# Mutations at the interface of a minibinder with NifB

The starting design is a 76-residue minibinder that rests its first and third helices, along with nearby loops, against the FeMo cofactor biosynthesis protein NifB.

Target sequence: MSFKVAIASSDGENVNQHFGKADHFLIFEIDDGNYKFLESRSIVPSCGGEETIDHTREQTMKLISDVKAVLVSNIGPQPIETLIANNIVPYMTSMNIDDALKELISLKKFKD

Starting design: NSEEERNYFKAMEMFERMLEDLKKLSDEELDELDALDAGLGFGDDTVYESEEEYLRMLRYVARRIIRRMQREARQQ

In silico complex, binder last:
Amino acid sequence: MSFKVAIASSDGENVNQHFGKADHFLIFEIDDGNYKFLESRSIVPSCGGEETIDHTREQTMKLISDVKAVLVSNIGPQPIETLIANNIVPYMTSMNIDDALKELISLKKFKD
Amino acid sequence: NSEEERNYFKAMEMFERMLEDLKKLSDEELDELDALDAGLGFGDDTVYESEEEYLRMLRYVARRIIRRMQREARQQ
């Protein structure tokens, strides 16, 4: 069984971006305990402000609607509630991408 | 930085158990928990100083989810 994971990374090596500030996500496919990179998906930022933050969050949710998990270096309570409501599990980590994906794959939730 | 900051994956397992446990509580028991968390100032830019602080934020989120589910069930 395979599923997709989104990673907030600016350098392609580490999970290092805040969920609300990331301008792109790296998409990986997890299959049979292995992972492979699929693509980078980009968000088009708009002008600042609270309305802009709400639109960016909405754009992000659409952009990663097909993943089962998202890895970020920081995330607040409202995005977590939204992600969970859409069956996406957020994980907060600052590990490098390889270690983070291996940790994710080891979780009971994803072993099947 | 430290290994403890990178080990927040375990916090999400605890979050899932929080949801299961909170589903068992009455409205009165949930109100008591809300009182214990009153004044927590978690926002999108919060810097969590410890795993314990992150878990307190997750508990708050878990209660919000359960309260929403309860409201939606009553509307049906």

In helix 1, binder F9 sits among target L71, Y91, T93, M95, A100, E103, L104 and L107, while M12 lies along the target strand V89–Y91. Helix 3 covers target P77, I80, E81 and I84. In a loop, binder D44 and D45 form salt bridges with target R57 and K21, respectively.

All structures and binding changes here are computed predictions, not measurements. Each mutant is built on and compared with the baseline, the best design so far. Mutations always refer to the binder.

## 1. R6I+M12I+D45W+V61K

R6I+M12I+D45W+V61K gives a large predicted loss. The mutant cannot be placed reliably, so its contacts are unknown. Plausibly, W45 forfeits the salt bridge to target K21, and K61 puts a charge where valine packed against target P77, I80 and E81.

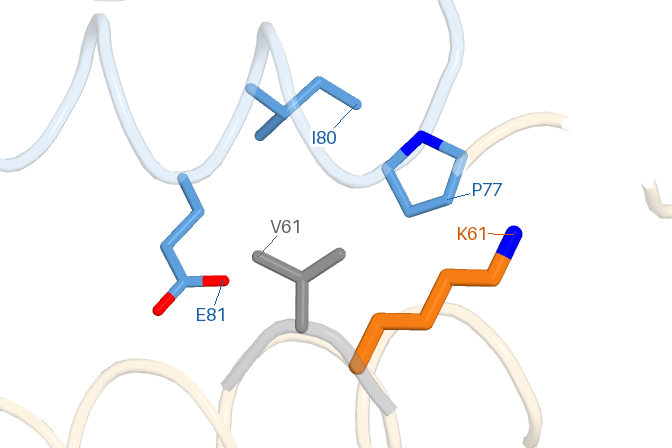
V61K laid onto the earlier pose, with the old side chain gray, the new one orange, and target P77, I80 and E81 blue. The close-ups each come from a single predicted structure, whose polar contacts are dashed; the description keeps to bonds found in a majority of the models.

## 2. S2N+D21E+V47I+Y60K

S2N+D21E+V47I+Y60K leaves computed binding about the same and is not kept. Positions 2 and 21 lie off the interface, and residue 47 only grazes target N74 either way. K60 loses the tyrosine's packing on target P77, suggesting that this contact is dispensable.

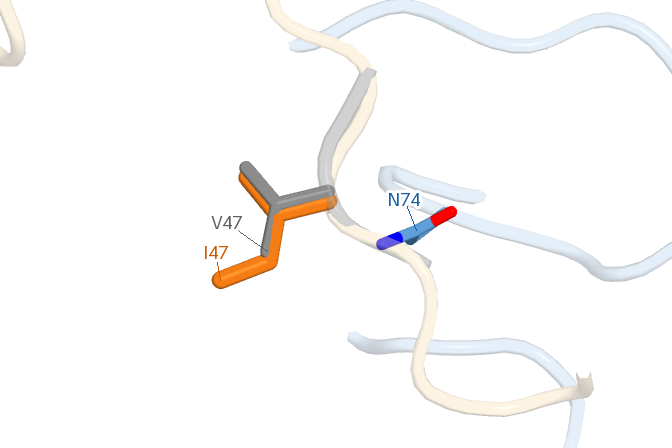
V47I beside target N74.

## 3. E13I+Q70R

E13I+Q70R ranks higher and becomes the baseline. Where glutamate hardly reached target L107, I13 packs against it, a better chemical match for a leucine. Elsewhere, binder E5 gains a hydrogen bond to target S94, and R6 a salt bridge to target E103. Residue 70 stays off the interface, making E13I the likelier cause.

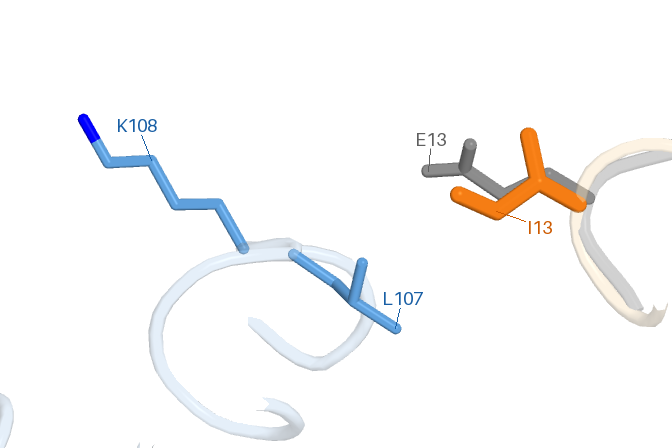
E13I with target L107 and K108.

## 4. F9D+V47E

With F9D+V47E, computed binding goes down sharply. The phenyl ring filled a largely hydrophobic pocket, whereas D9 merely brushes target E103, another acid. E47 gains a salt bridge to target K21 and a hydrogen bond to target N74, which apparently cannot make up for the emptied pocket.

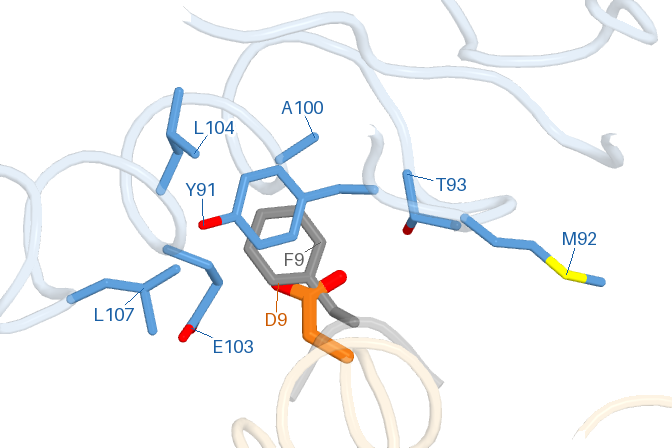
F9D with target residues including Y91, T93, E103 and L104.

## 5. E5K+F9I+V47I+M69R

E5K+F9I+V47I+M69R is computed to be favorable and is carried forward. I9 packs against target Y91, T93, A100 and E103, giving up the ring's reach to L71, M95, L104 and L107. K5 loses the hydrogen bond to target S94, and R6 its salt bridge, but the R6 backbone now bonds to S94 and binder N7 to target T93. I47 and R69 make only glancing contact. A smaller residue 9 may let the preceding loop settle against the target, although no mutation is isolated here.

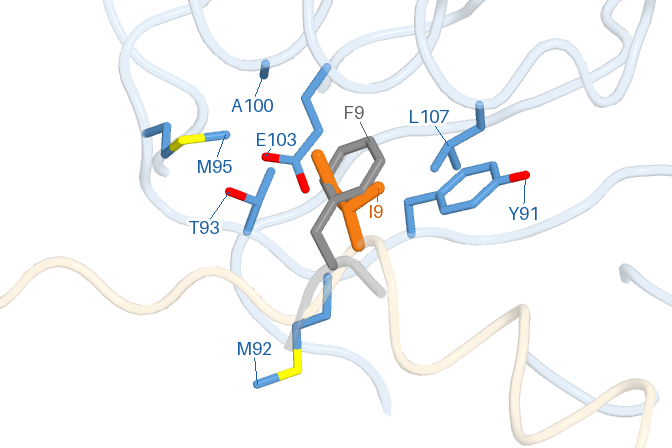
F9I with target residues including Y91, T93, A100 and E103.

## 6. K5P+Y8W+K10G+R67K

The predicted effect of K5P+Y8W+K10G+R67K is neutral, so the baseline stands. W8 preserves both the tyrosine's packing and its backbone hydrogen bond with target M92. The other replaced residues had little or no target contact to lose.

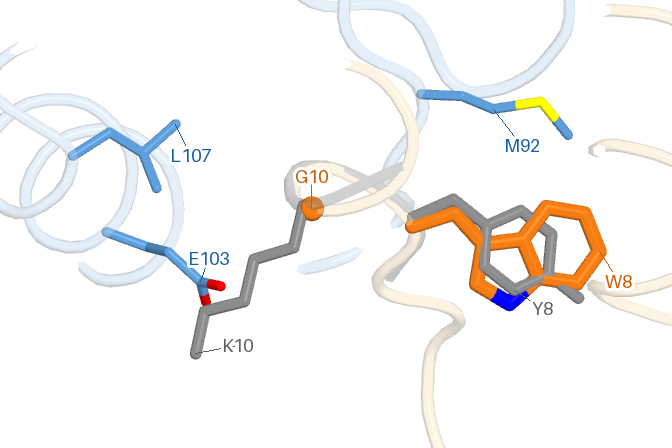
Y8W and K10G with target M92, E103 and L107.

## 7. K5P+K10G+R67K

K5P+K10G+R67K ranks level with the baseline and is set aside. P5 skims target S94 and M95, and G10 skims target E103. As in mutant 6, binder I9 adds a backbone hydrogen bond to target M92 without a net benefit. The two mutants differ only by Y8W, so the larger ring appears to add nothing.

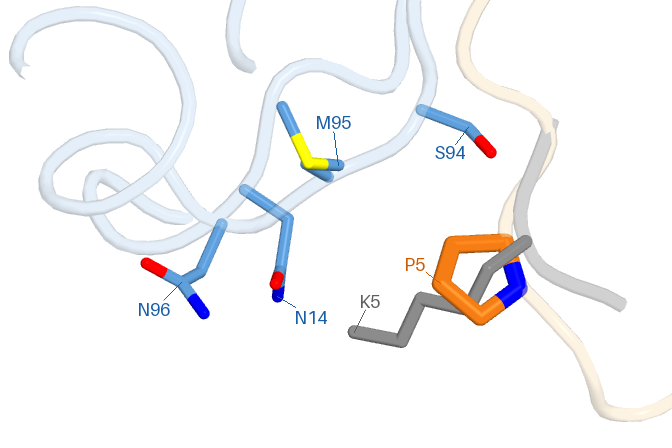
K5P near target N14, S94, M95 and N96.

## 8. R6K+M57I+Y60M+V61E

R6K+M57I+Y60M+V61E is computed to be strongly unfavorable. E61 brings a negative charge close to target E81, whose salt bridge with binder R64 disappears. Residues 57 and 61 both leave target I80, though binder L58 now reaches it, and M60 leaves target P77. K6 keeps its backbone bonding to target S94. Repulsion and poorer helix 3 packing are the likely causes.

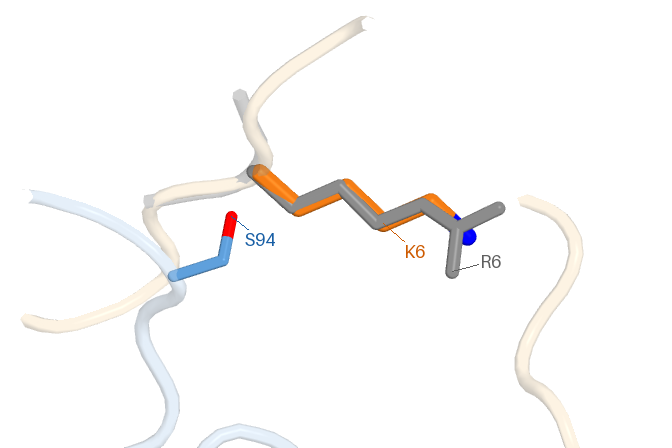
R6K beside target S94.

## 9. R6K+G43T+R70K

R6K+G43T+R70K makes little difference to computed binding and is not adopted. K6 still bonds to target S94 through its backbone, which needs no particular side chain. T43, like glycine, lightly touches target G76 and P77, and K70 stays clear of the target. This tolerance of R6K points to helix 3 as the trouble in mutant 8.

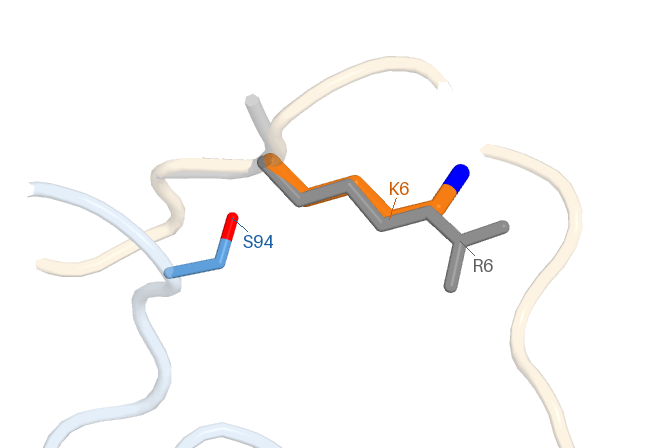
R6K with target S94.

## 10. F15D+F42Y+D44F+I47S

F15D+F42Y+D44F+I47S ranks far lower. No dependable pose emerges, so only the old contacts offer clues. F15D puts a charge where a ring packed against target I84, and D44F removes the carboxylate paired with target R57. Either could be costly.

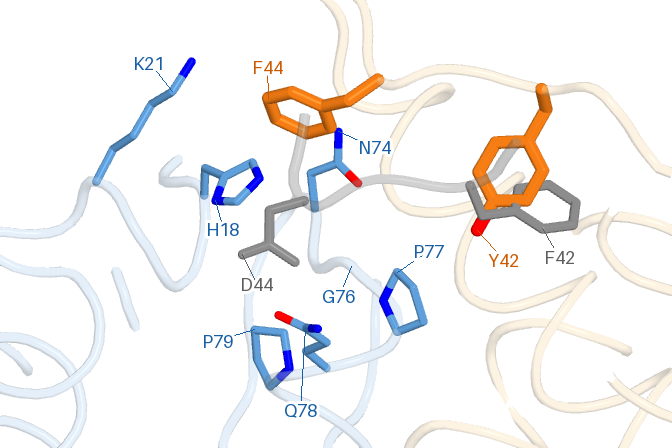
D44F and F42Y laid onto the earlier pose, near target residues including H18, P77 and P79.

## 11. R6K+L58A+I65V

For R6K+L58A+I65V, the predicted effect is strongly negative. K6 loses its hold on target T93 and S94, and A58 no longer grazes target I80, while V65 packs against target E81 and I84. Binder M12 also slips off target V89. Since R6K is tolerated in mutant 9, trimming the helix 3 side chains may alter how the whole binder sits.

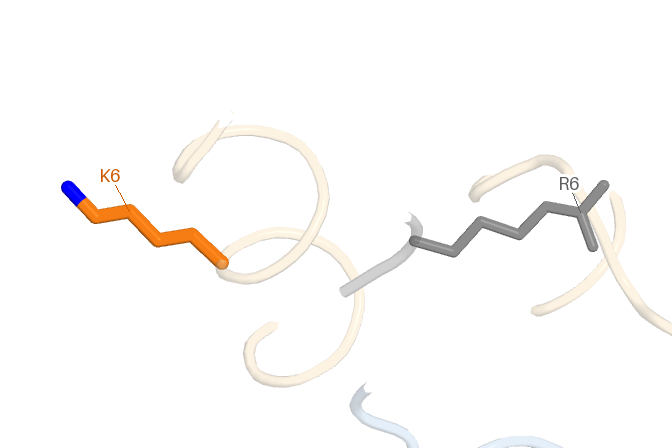
R6K with the old binder laid onto the new pose and no target residue near enough to draw.

## 12. I13A+Y54M+V61Y

Computed binding goes down steeply with I13A+Y54M+V61Y. A13 packs against target L107, and M54 retains target M92. Y61, however, loses target I80, and neighboring Y60 comes off target P77. The tyrosine may be too bulky for the valine's site, though the other mutations could contribute.

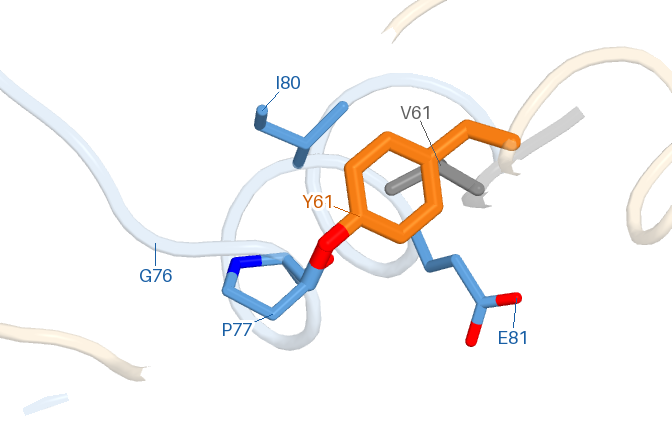
V61Y with target G76, P77, I80 and E81.

## 13. K10R+G43T+Y60I

K10R+G43T+Y60I brings a predicted gain and becomes the baseline. Lysine only brushed target E103 and L107, whereas the longer arginine forms a salt bridge with the first and packs against the second. Binder I9 adds a backbone hydrogen bond to target M92. T43 remains peripheral and I60 gives up target P77, so R10 is the most plausible contributor.

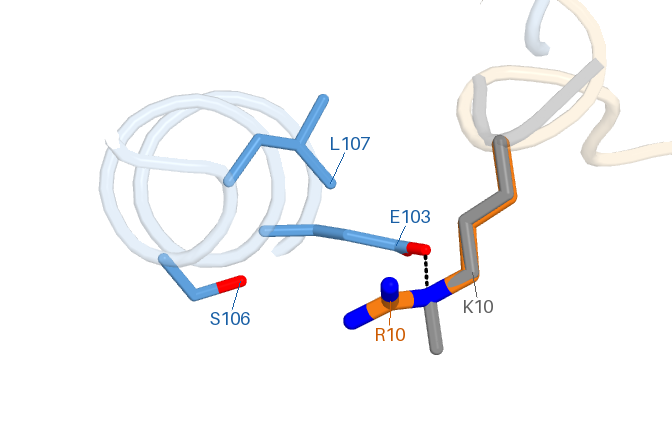
K10R with target E103, S106 and L107.

## 14. I9F+R10K

I9F+R10K ranks lower. K10 loses the arginine's contacts with target E103 and L107. F9 extends to target L71, M95 and L104 but lacks the backbone hydrogen bond to M92. Broader packing apparently does not offset these losses, though the two reversions cannot be separated.

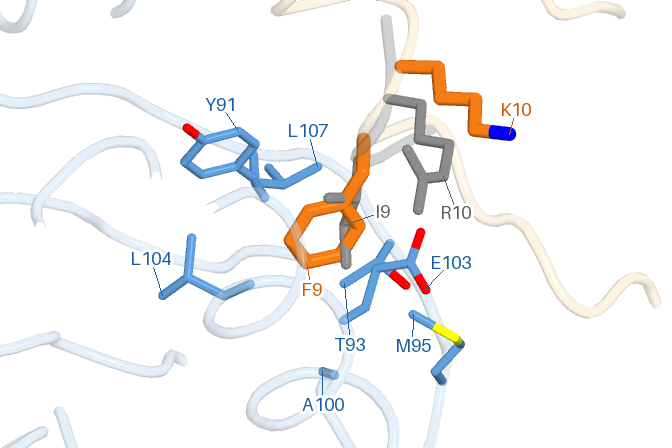
I9F and R10K with target residues including Y91, E103, L104 and L107.

## 15. N7F+T43H+I47S+M57L

A large predicted loss follows from N7F+T43H+I47S+M57L. F7 cannot make the asparagine's hydrogen bonds to target T93 and E103, and the flanking backbone bonds, from R6 to target S94 and Y8 to target M92, also vanish. L57 loses target I80, while residues 43 and 47 stay marginal. Disruption of the loop probably matters, even though R6 regains its salt bridge to target E103.

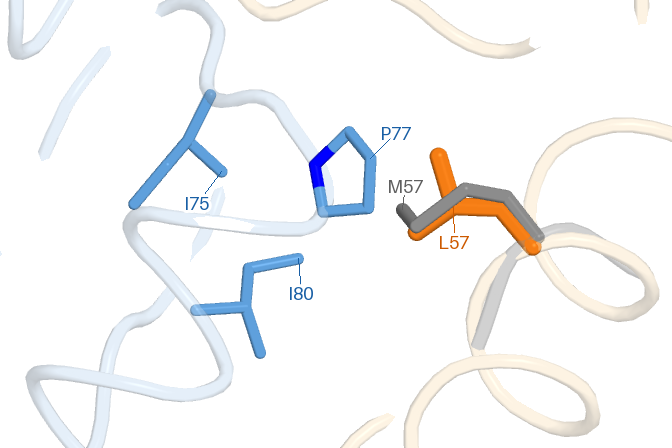
M57L with target I75, P77 and I80.

## 16. I9M+Y54F+R64K

I9M+Y54F+R64K is computed to be neutral, leaving the baseline in place. M9 keeps the isoleucine's packing and backbone bond and also reaches target L104. F54 still lies against target M92, so the hydroxyl seems unnecessary. Residue 64 touches target E81 only lightly in either form.

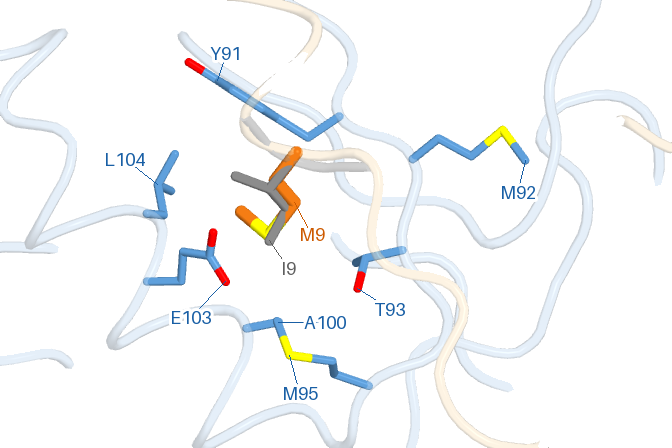
I9M with target residues including Y91, M92, T93 and L104.

## 17. E4P+I9F+I13E+R69M

The predicted effect of E4P+I9F+I13E+R69M is negative. F9 again lacks the backbone bond to target M92, and binder N7 loses its hydrogen bond to target T93. E13 gains a hydrogen bond to target Y91, packing on L107 and a salt bridge to K109, while positions 4 and 69 have little contact. The parallel with mutant 14 implicates F9 without proving it responsible.

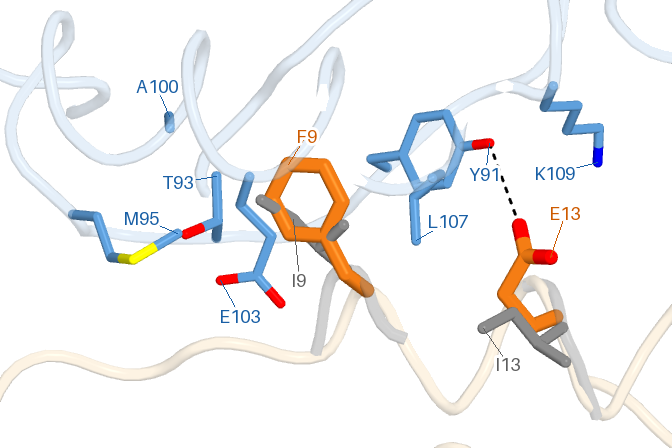
I9F and I13E with target residues including Y91, T93, L107 and K109.

## The final design and what the target favors

The best design is mutant 13, which carries E5K+F9I+K10R+E13I+G43T+V47I+Y60I+M69R+Q70R and ranks far higher than the start in predicted binding, with a confidently modelled interface.

Final design: NSEEKRNYIRAMIMFERMLEDLKKLSDEELDELDALDAGLGFTDDTIYESEEEYLRMLRIVARRIIRRRRREARQQ

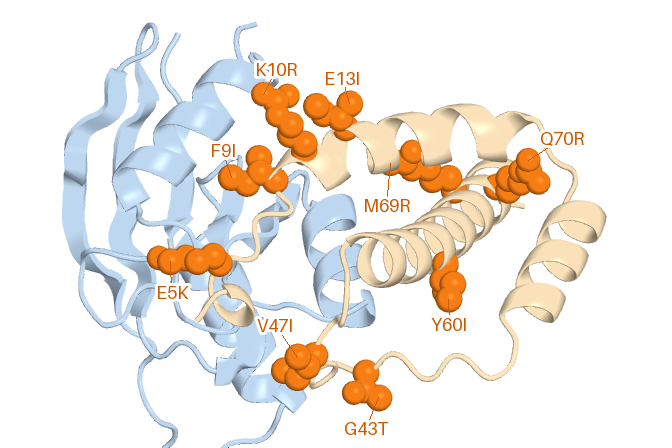
The final complex, with the target pale blue, the binder pale orange and side chains that differ from the start as orange spheres.

The predictions favor a binder whose residues 6–9 hydrogen-bond along target M92–S94, with asparagine at 7 and an aromatic ring at 8. Isoleucine or methionine suits position 9, apparently better than phenylalanine. Arginine at 10 pairs with target E103, and isoleucine at 13 offers a nonpolar neighbor to target L107.

On target P77 and I80, the favored designs keep methionine at 57 and a compact valine at 61. They also retain nonpolar M12 on target V89–Y91, F15 and I65 on target I84, and aromatic residues 48 and 54 on target M92. Acidic E16 and D44 pair with target K109 and R57.

Changes to avoid, all inferred from combined mutations, are acids at 9, 15 or 61, lysine or tyrosine at 61, phenylalanine in place of N7 or D44, and trimming L58 and I65 together. Positions 43, 47 and 60 appear more forgiving.